Single-domain antibody designs against a GlcG/HbpS family heme-binding protein

The target is a GlcG/HbpS family heme-binding protein from Pseudomonadota, possibly a single domain of it: MTYALDSSIAQKLIVCATGMAASEYARPICVAICDDNGFLVAFLREPKSPIRSIAIAQSKAYTAARMSVETAAFHERLLQERLQLGDFCDECLTSLPGGAPVHHHDGRVIGAIGVSGLTADQDQTIATGVSREWSRKIVG

The binder starts as this nanobody, numbered sequentially along the chain: EVQLVESGGGLVQAGGSLRLFCAASGFTISDYLMAWLRQAPGKRREWVALITTDGFSLYADSVKDRFTISRDNAKNTVSLQMNSLKPEDTAIYFCARIYTSKLDLWGQGTQVTVSS

The two are predicted to dock like this:
């Protein structure tokens, strides 16, 4: 047991994501945080966020953890390699942008964040920004 | 009466620095996420920086590594140190309080003008 993403860290990541969304986009979101295996650690639905975002945010976090990449990058890979999600034999994957891995300061993936409720690019901007700033704070 | 009052704005040459201050009255900032936003003429309001109750900070990509947000809970103030200023940073800067995932209080703003 080393640097597992615990519920305290997960709650802070959620606060950062919703704060960023409120400040920049003024729209409600769903945020999911999972560990490095893709198991859900924490989830928040802001009231009035789209109901479909509940499952989508979780799938984005799961995918980012399992594939160790931002889901926007996974989406680009599928297009470039002419692959489909079914090729990966995992029904929980999504190619929708808005997921990002969370890294330990040694570079290892310790979990992931998934954001849904805005446009795909906006969701990805939040997920990337929160995960990147968290990794910088841990290292610094 | 709860309010936020920004100060420290002004005219500065490109490459220069300014420090903005935000004083809260009528409530204590220790329980709230605090943010800086800015709005240039004819542009939408954009987020600049955010600081959590325990001091964790986030920045917009456009200001990352140049701006530093900090809070002083004892003085009930938030500040924004702005270094390496660019003409694109010209805007009215607003301090804001975030509660329950909403901006529920902000000030009148302070003008920052960066000349080339």
């Amino acid at each position: 047991m080393t640097y597992a993403l615990d519920s305290s860290i997960a709650q802070k990541l959620i606060v950062c994501a919703t704060g960023m969304a409120a400040s920049e986009y003024a729209r409600p979101i769903c945020v999911a945080i999972c560990d490095d295996n893709g198991f859900l650690v924490a989830f928040l639905r802001e009231p009035k966020s789209p109901i479909r975002s509940i499952a989508i945010a979780q799938s984005k976090a799961y995918t980012a953890a399992r594939m160790s990449v931002e889901t926007a990058a996974f989406h680009e890979r599928l297009l470039q390699e002419r692959l489909q999600l079914g090729d990966f034999c995992d029904e929980c994957l999504t190619s929708l942008p808005g997921g990002a891995p969370v890294h330990h300061h040694d570079g290892r993936v310790i979990g992931a964040i998934g954001v849904s409720g805005l446009t795909a690019d906006q969701d990805q901007t939040i997920a990337t920004g929160v995960s990147r700033e968290w990794s910088r704070k841990i290292v610094g | 009466e709860v309010q936020l009052v920004e100060s420290g704005g002004g005219l500065v040459q490109a490459g220069g620095s300014l420090r903005l201050f935000c004083a809260a009255s009528g409530f204590t900032i220790s329980d709230y996420l605090m943010a800086w936003l800015r709005q240039a003429p004819g542009k939408r309001r954009e987020w600049v920086a955010l600081i959590t109750t325990d001091g964790f900070s986030l920045y917009a990509d456009s200001v990352k590594d140049r701006f530093t947000i900090s809070r002083d809970n004892a003085k009930n103030t938030v500040s924004l140190q702005m270094n390496s200023l660019k003409p694109e940073d010209t805007a009215i800067y607003f301090c804001a309080r975030i509660y329950t995932s909403k901006l529920d209080l902000w000030g009148q703003g302070t003008q920052v003008t960066v000349s080339s």

All structures and binding outcomes here are computed predictions, and none has been tested by experiment.

The first design puts arginine in place of Leu103, in the binder's CDR3 loop, and computed binding goes down. The leucine rests against Ser23 on a target helix, whereas the arginine variant cannot be placed on the target with confidence. A long, charged side chain probably fits this close contact poorly, and the leucine stays.

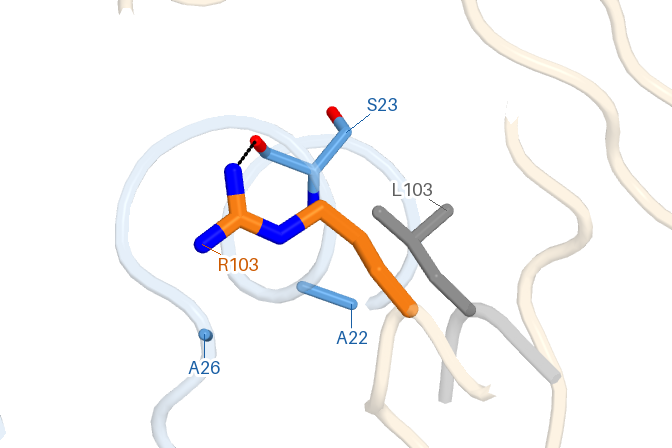
Arginine in place of Leu103 near Ala22, Ser23 and Ala26, with the old side chain gray, the new one orange and target residues blue. Throughout, dashed lines are the polar contacts of just the one model drawn; some don't hold up in repeat predictions, and the text doesn't count them.

With asparagine in place of Ser101, also in CDR3, computed binding is about level with the starting design. Serine both touches the target's Glu46 and hydrogen-bonds to it, while asparagine keeps only the touch. That bond seems to matter little, and the edit is not kept.

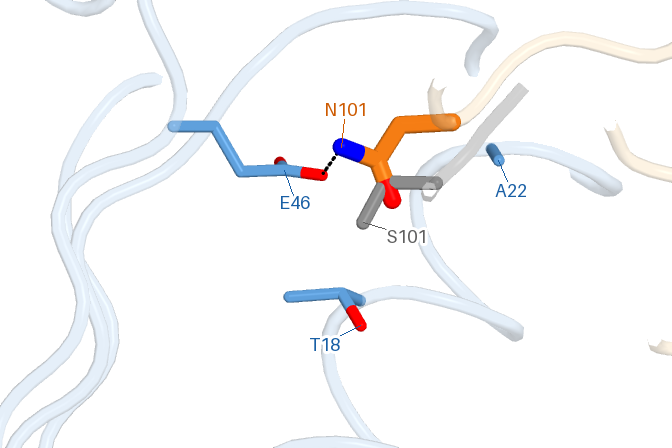
Asparagine in place of Ser101, with the target's Thr18, Ala22 and Glu46.

Arginine in place of the same Ser101 lowers computed binding. A positive charge might be expected to pair with the target's Glu46, but no reliable complex emerges. Arginine may be too long for the space that serine and asparagine occupy, so the starting design stands.

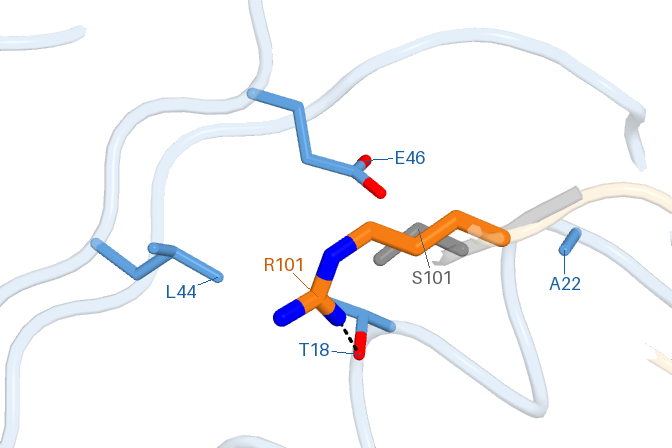
Arginine in place of Ser101, beside target residues Thr18, Ala22, Leu44 and Glu46.

The next design has isoleucine in place of Thr52 and glycine in place of Ser57, both in CDR2. Computed binding goes up sharply. Threonine only grazes the target's Cys16, whereas isoleucine packs against Val15 and Cys16, a nonpolar patch suited to a hydrocarbon side chain. Glycine preserves serine's hydrogen bond to the target's Lys137, using its backbone. The binder's Phe56 also reaches Glu133, and Ser101 shifts its packing from Glu46 to Pro28. Better burial of the patch is a plausible cause, though the two edits cannot be separated. Both are carried forward in the best design so far.

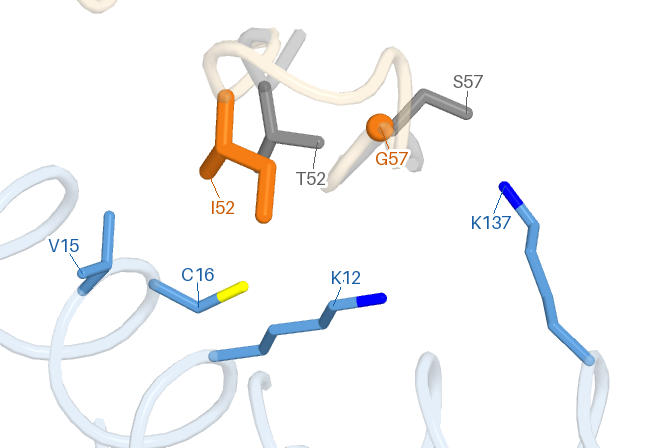
Isoleucine in place of Thr52 and glycine in place of Ser57, with the target's Lys12, Val15, Cys16 and Lys137.

Glutamate in place of Ile52, serine in place of Tyr59 and threonine in place of Leu103 together send computed binding far down, leaving no dependable model of the complex. The glutamate is a natural suspect, since it would set a charge against the target's Val15 and Cys16. However, the other edits also alter a faint contact with Glu133 and the packing on Ser23. None is kept.

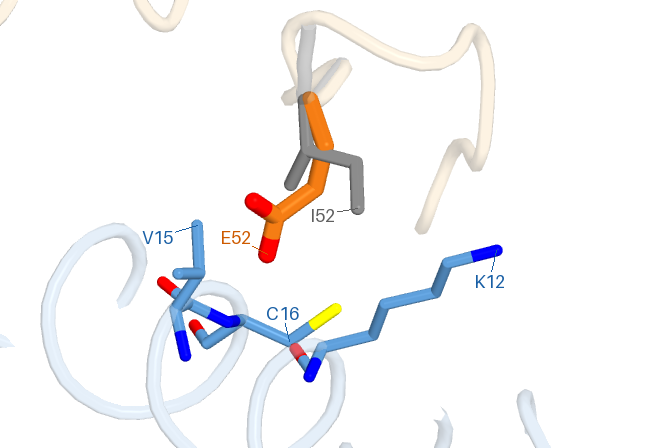
Glutamate in place of Ile52, laid onto the earlier design's pose, near the target's Lys12, Val15 and Cys16.

Phenylalanine in place of Asp54 in CDR2 brings a large fall in computed binding. The aspartate forms a salt bridge with the target's Lys12, which an uncharged ring cannot replace, and the variant's position on the target becomes uncertain. As this edit is made alone, it suggests that the charge pair matters, although the ring's bulk may also hurt. Asp54 is retained.

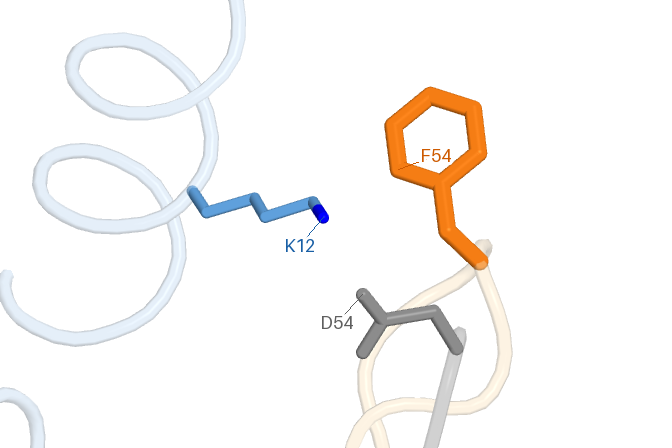
Phenylalanine in place of Asp54, with the target's Lys12.

When the binder takes glutamate in place of Leu33 in CDR1 and asparagine in place of Asp54, computed binding drops steeply. Leu33 lies on the target's Val15, where a carboxylate would be poorly solvated, and asparagine keeps the shape of Asp54 without the charge that attracts Lys12. Either edit could explain why no convincing complex forms, and both are dropped.

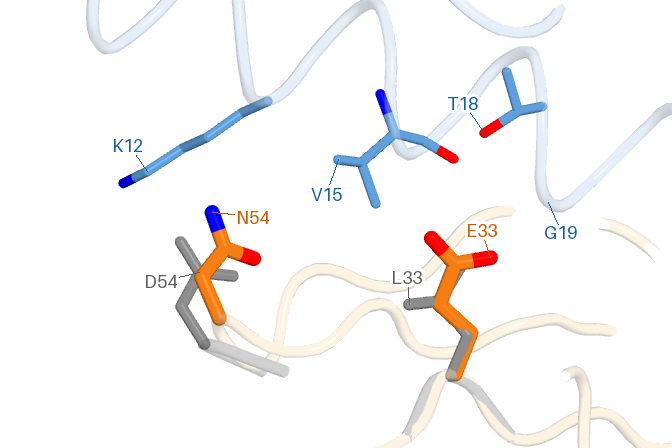
Glutamate in place of Leu33 and asparagine in place of Asp54, laid onto the earlier design's pose, with the target's Lys12, Val15, Thr18 and Gly19.

Another design combines leucine in place of Ile52, isoleucine in place of Leu58 and tryptophan in place of Ser101. Computed binding goes down by a wide margin. Leu52 still covers the target's Val15 and Cys16. Ile58, in CDR2, keeps Cys16 and Glu133 but trades Val130 for Met20, while the binder's Phe56 loses Glu133. Trp101 spreads across the target's Ala26, Arg27, Pro28 and Glu46, giving up the hydrogen bond to the last. These contacts do not readily explain so large a loss, but they show that touching more of the target need not help. The edits are set aside.

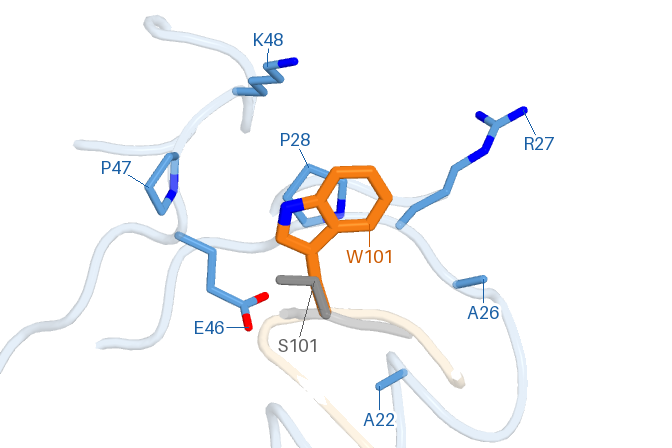
Tryptophan in place of Ser101, among target residues including Ala26, Arg27, Pro28 and Glu46.

With histidine in place of Leu33 and arginine in place of Phe56, computed binding is much lower, and the binder has no trustworthy placement. Phe56, in CDR2, sits among the target's Cys16, Glu133, Trp134 and Lys137. Arginine would remove that aromatic packing and bring a positive charge near the lysine, while histidine would make the contact with Val15 more polar. Both may contribute, and neither is kept.

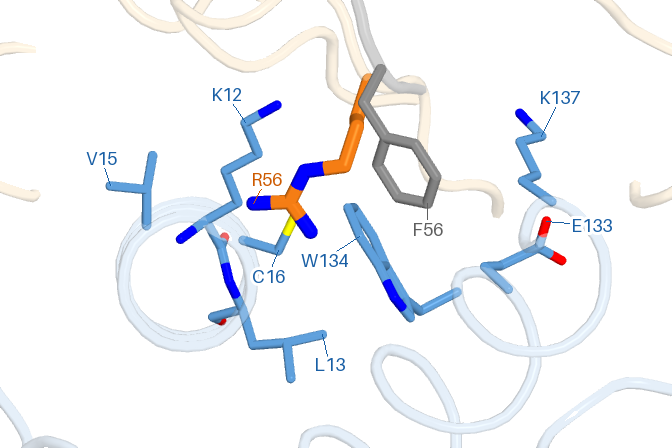
Arginine in place of Phe56, laid onto the earlier design's pose, with target residues including Cys16, Glu133, Trp134 and Lys137.

Glycine in place of Phe56, paired with aspartate in place of Leu103, also takes computed binding far down. Glycine leaves nothing to pack against the target's Cys16 and Trp134, and aspartate puts a charge where leucine meets Ser23. No confident structure is available to apportion the loss, and the best design so far is unchanged.

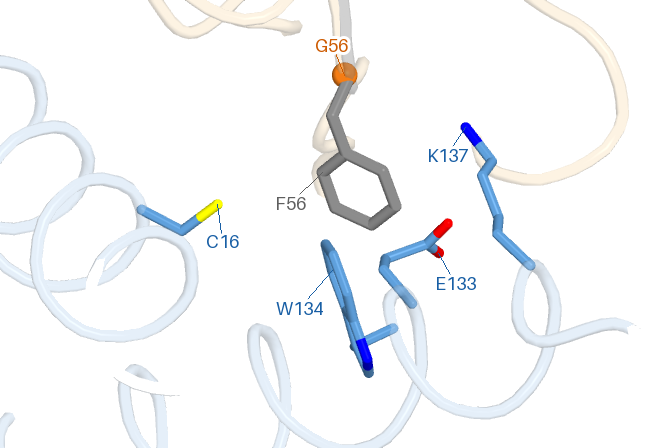
Glycine in place of Phe56, laid onto the earlier design's pose, facing the target's Cys16, Glu133, Trp134 and Lys137.

The following design carries tryptophan in place of Phe56, tyrosine in place of Gly57 and tryptophan in place of Tyr59. Computed binding goes down. Trp56 holds on to the target's Cys16, Trp134 and Lys137 and exchanges Glu133 for Lys12. Tyr57 loses glycine's backbone hydrogen bond to Lys137, and both it and Trp59 merely brush the target. Nearby, the binder's Leu58 takes over a contact with Met20 from Leu50. The larger rings appear to add bulk with little useful packing, and they are not adopted.

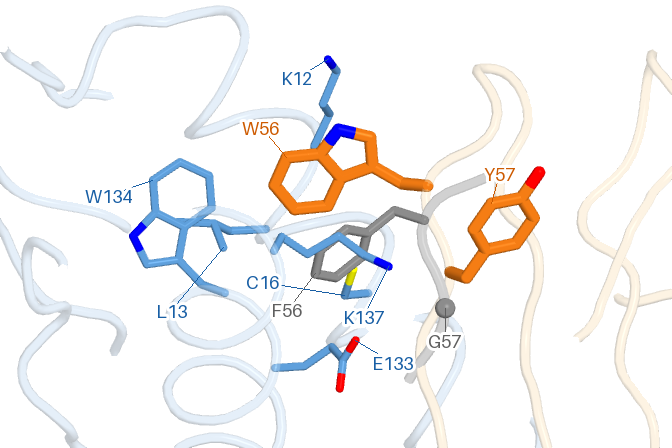
Tryptophan in place of Phe56 and tyrosine in place of Gly57, with target residues including Lys12, Cys16, Trp134 and Lys137.

Asparagine in place of Tyr59, on its own, raises computed binding. Tyrosine hardly reaches the target's Glu133, whereas the new residue makes backbone hydrogen bonds with Arg132 and Glu133. The binder's Leu58 gains Met20, and its Lys64 no longer lies close to the like charge of Arg132. Against this, Phe56 loses Glu133 and the binder's Asp65 loses its salt bridge with Arg136. The smaller residue may let this stretch settle better against the helix. This becomes the best design so far.

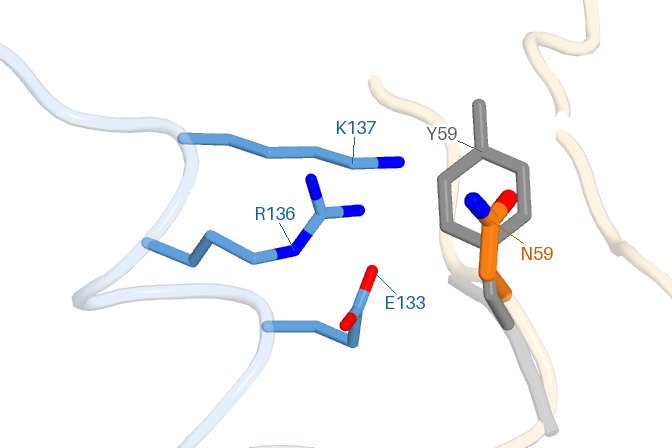
Asparagine in place of Tyr59, with the target's Glu133, Arg136 and Lys137.

Glycine in place of Thr100 and alanine in place of Ser101 leave computed binding essentially unchanged. Position 100 has no lasting contact with either residue. Alanine still packs against the target's Pro28 but lacks serine's hydrogen bonds to Glu46 and the Arg27 backbone, and the binder's Leu58 slips off Met20. As with asparagine at 101, the bond to Glu46 appears dispensable. Neither edit is carried forward.

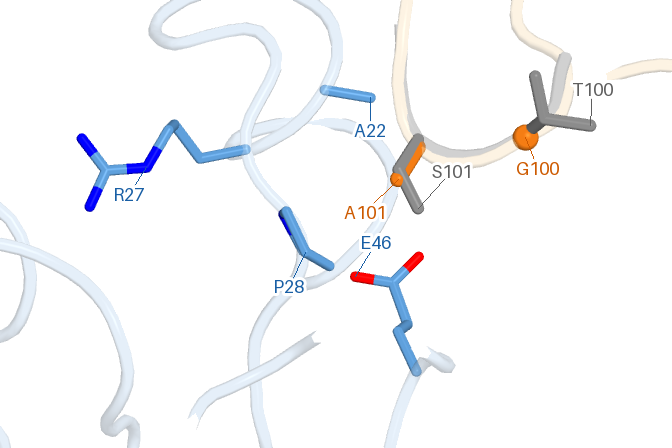
Alanine in place of Ser101 and glycine in place of Thr100, near the target's Ala22, Arg27, Pro28 and Glu46.

With serine in place of Ala35 in CDR1, and valine in place of Ile98 and isoleucine in place of Leu103 in CDR3, computed binding goes up. Alanine scarcely meets the target's Ser23, but serine hydrogen-bonds to it, and Ile103 preserves the packing there. Val98 gives up isoleucine's contact with Gly19 and only skims Ala22 and Ser23, while the binder's Leu50 and Leu58 both lose Met20. The new hydrogen bond could account for the gain, although no design tests it alone. All three edits enter the best design so far.

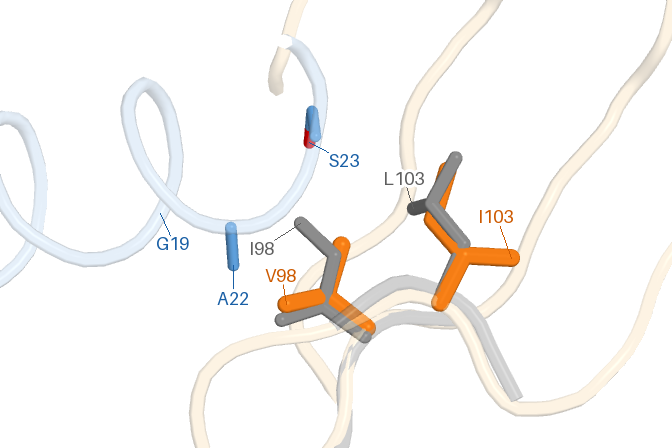
Valine in place of Ile98 and isoleucine in place of Leu103, with the target's Gly19, Ala22 and Ser23.

Histidine in place of Phe56 makes computed binding go down. The smaller, more polar ring keeps the target's Lys137 but loses Cys16 and Trp134. The binder's Asn59 also loses its bond to Glu133, while Lys64 comes to rest on Arg136. This single edit suggests that the site needs nonpolar packing as well as a flat ring, and phenylalanine stays.

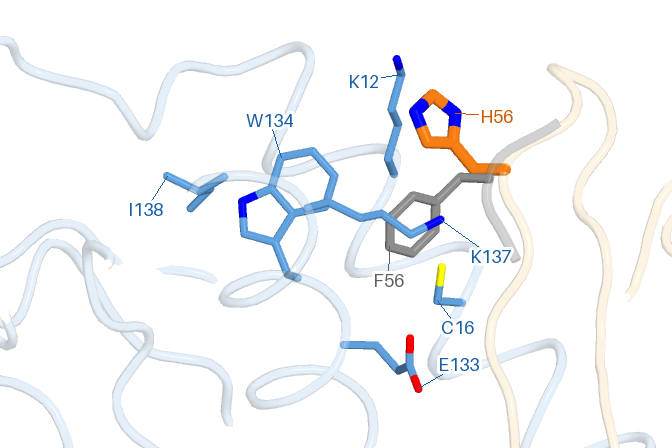
Histidine in place of Phe56, with target residues including Cys16, Glu133, Trp134 and Lys137.

The best design overall therefore carries Ser35, Ile52, Gly57, Asn59, Val98 and Ile103. Its modelled interface is confident, and its computed binding is far above that of the start: EVQLVESGGGLVQAGGSLRLFCAASGFTISDYLMSWLRQAPGKRREWVALIITDGFGLNADSVKDRFTISRDNAKNTVSLQMNSLKPEDTAIYFCARVYTSKIDLWGQGTQVTVSS

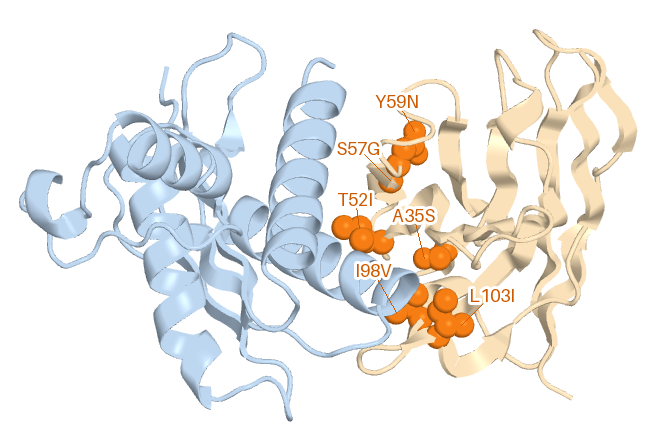
The whole final complex, with the target pale blue, the binder pale orange and side chains that differ from the start as orange spheres.

The predictions favor a binder that covers the target's Val15 and Cys16 with nonpolar side chains, here Leu33, Leu50, Ile52 and Leu58, and sets Phe56 against Cys16, Trp134 and Lys137. Around this core they favor an acid at 54 for the target's Lys12, glycine at 57 for a backbone bond to Lys137, and asparagine at 59 beside Arg132 and Glu133. The binder's framework adds Trp47 across Met20, Ser23 and Glu24, and Asp61 paired with Arg132, though neither is varied. At the target's Ser23, the favored combination is a small hydroxyl at 35 and an aliphatic residue at 103.

Position 101 accepts small side chains, with or without a bond to Glu46. The predictions argue against arginine at 101 or 103, phenylalanine at 54 and histidine at 56. On the weaker evidence of combined edits, they also discourage charges on the nonpolar patch and large rings at 57 and 101.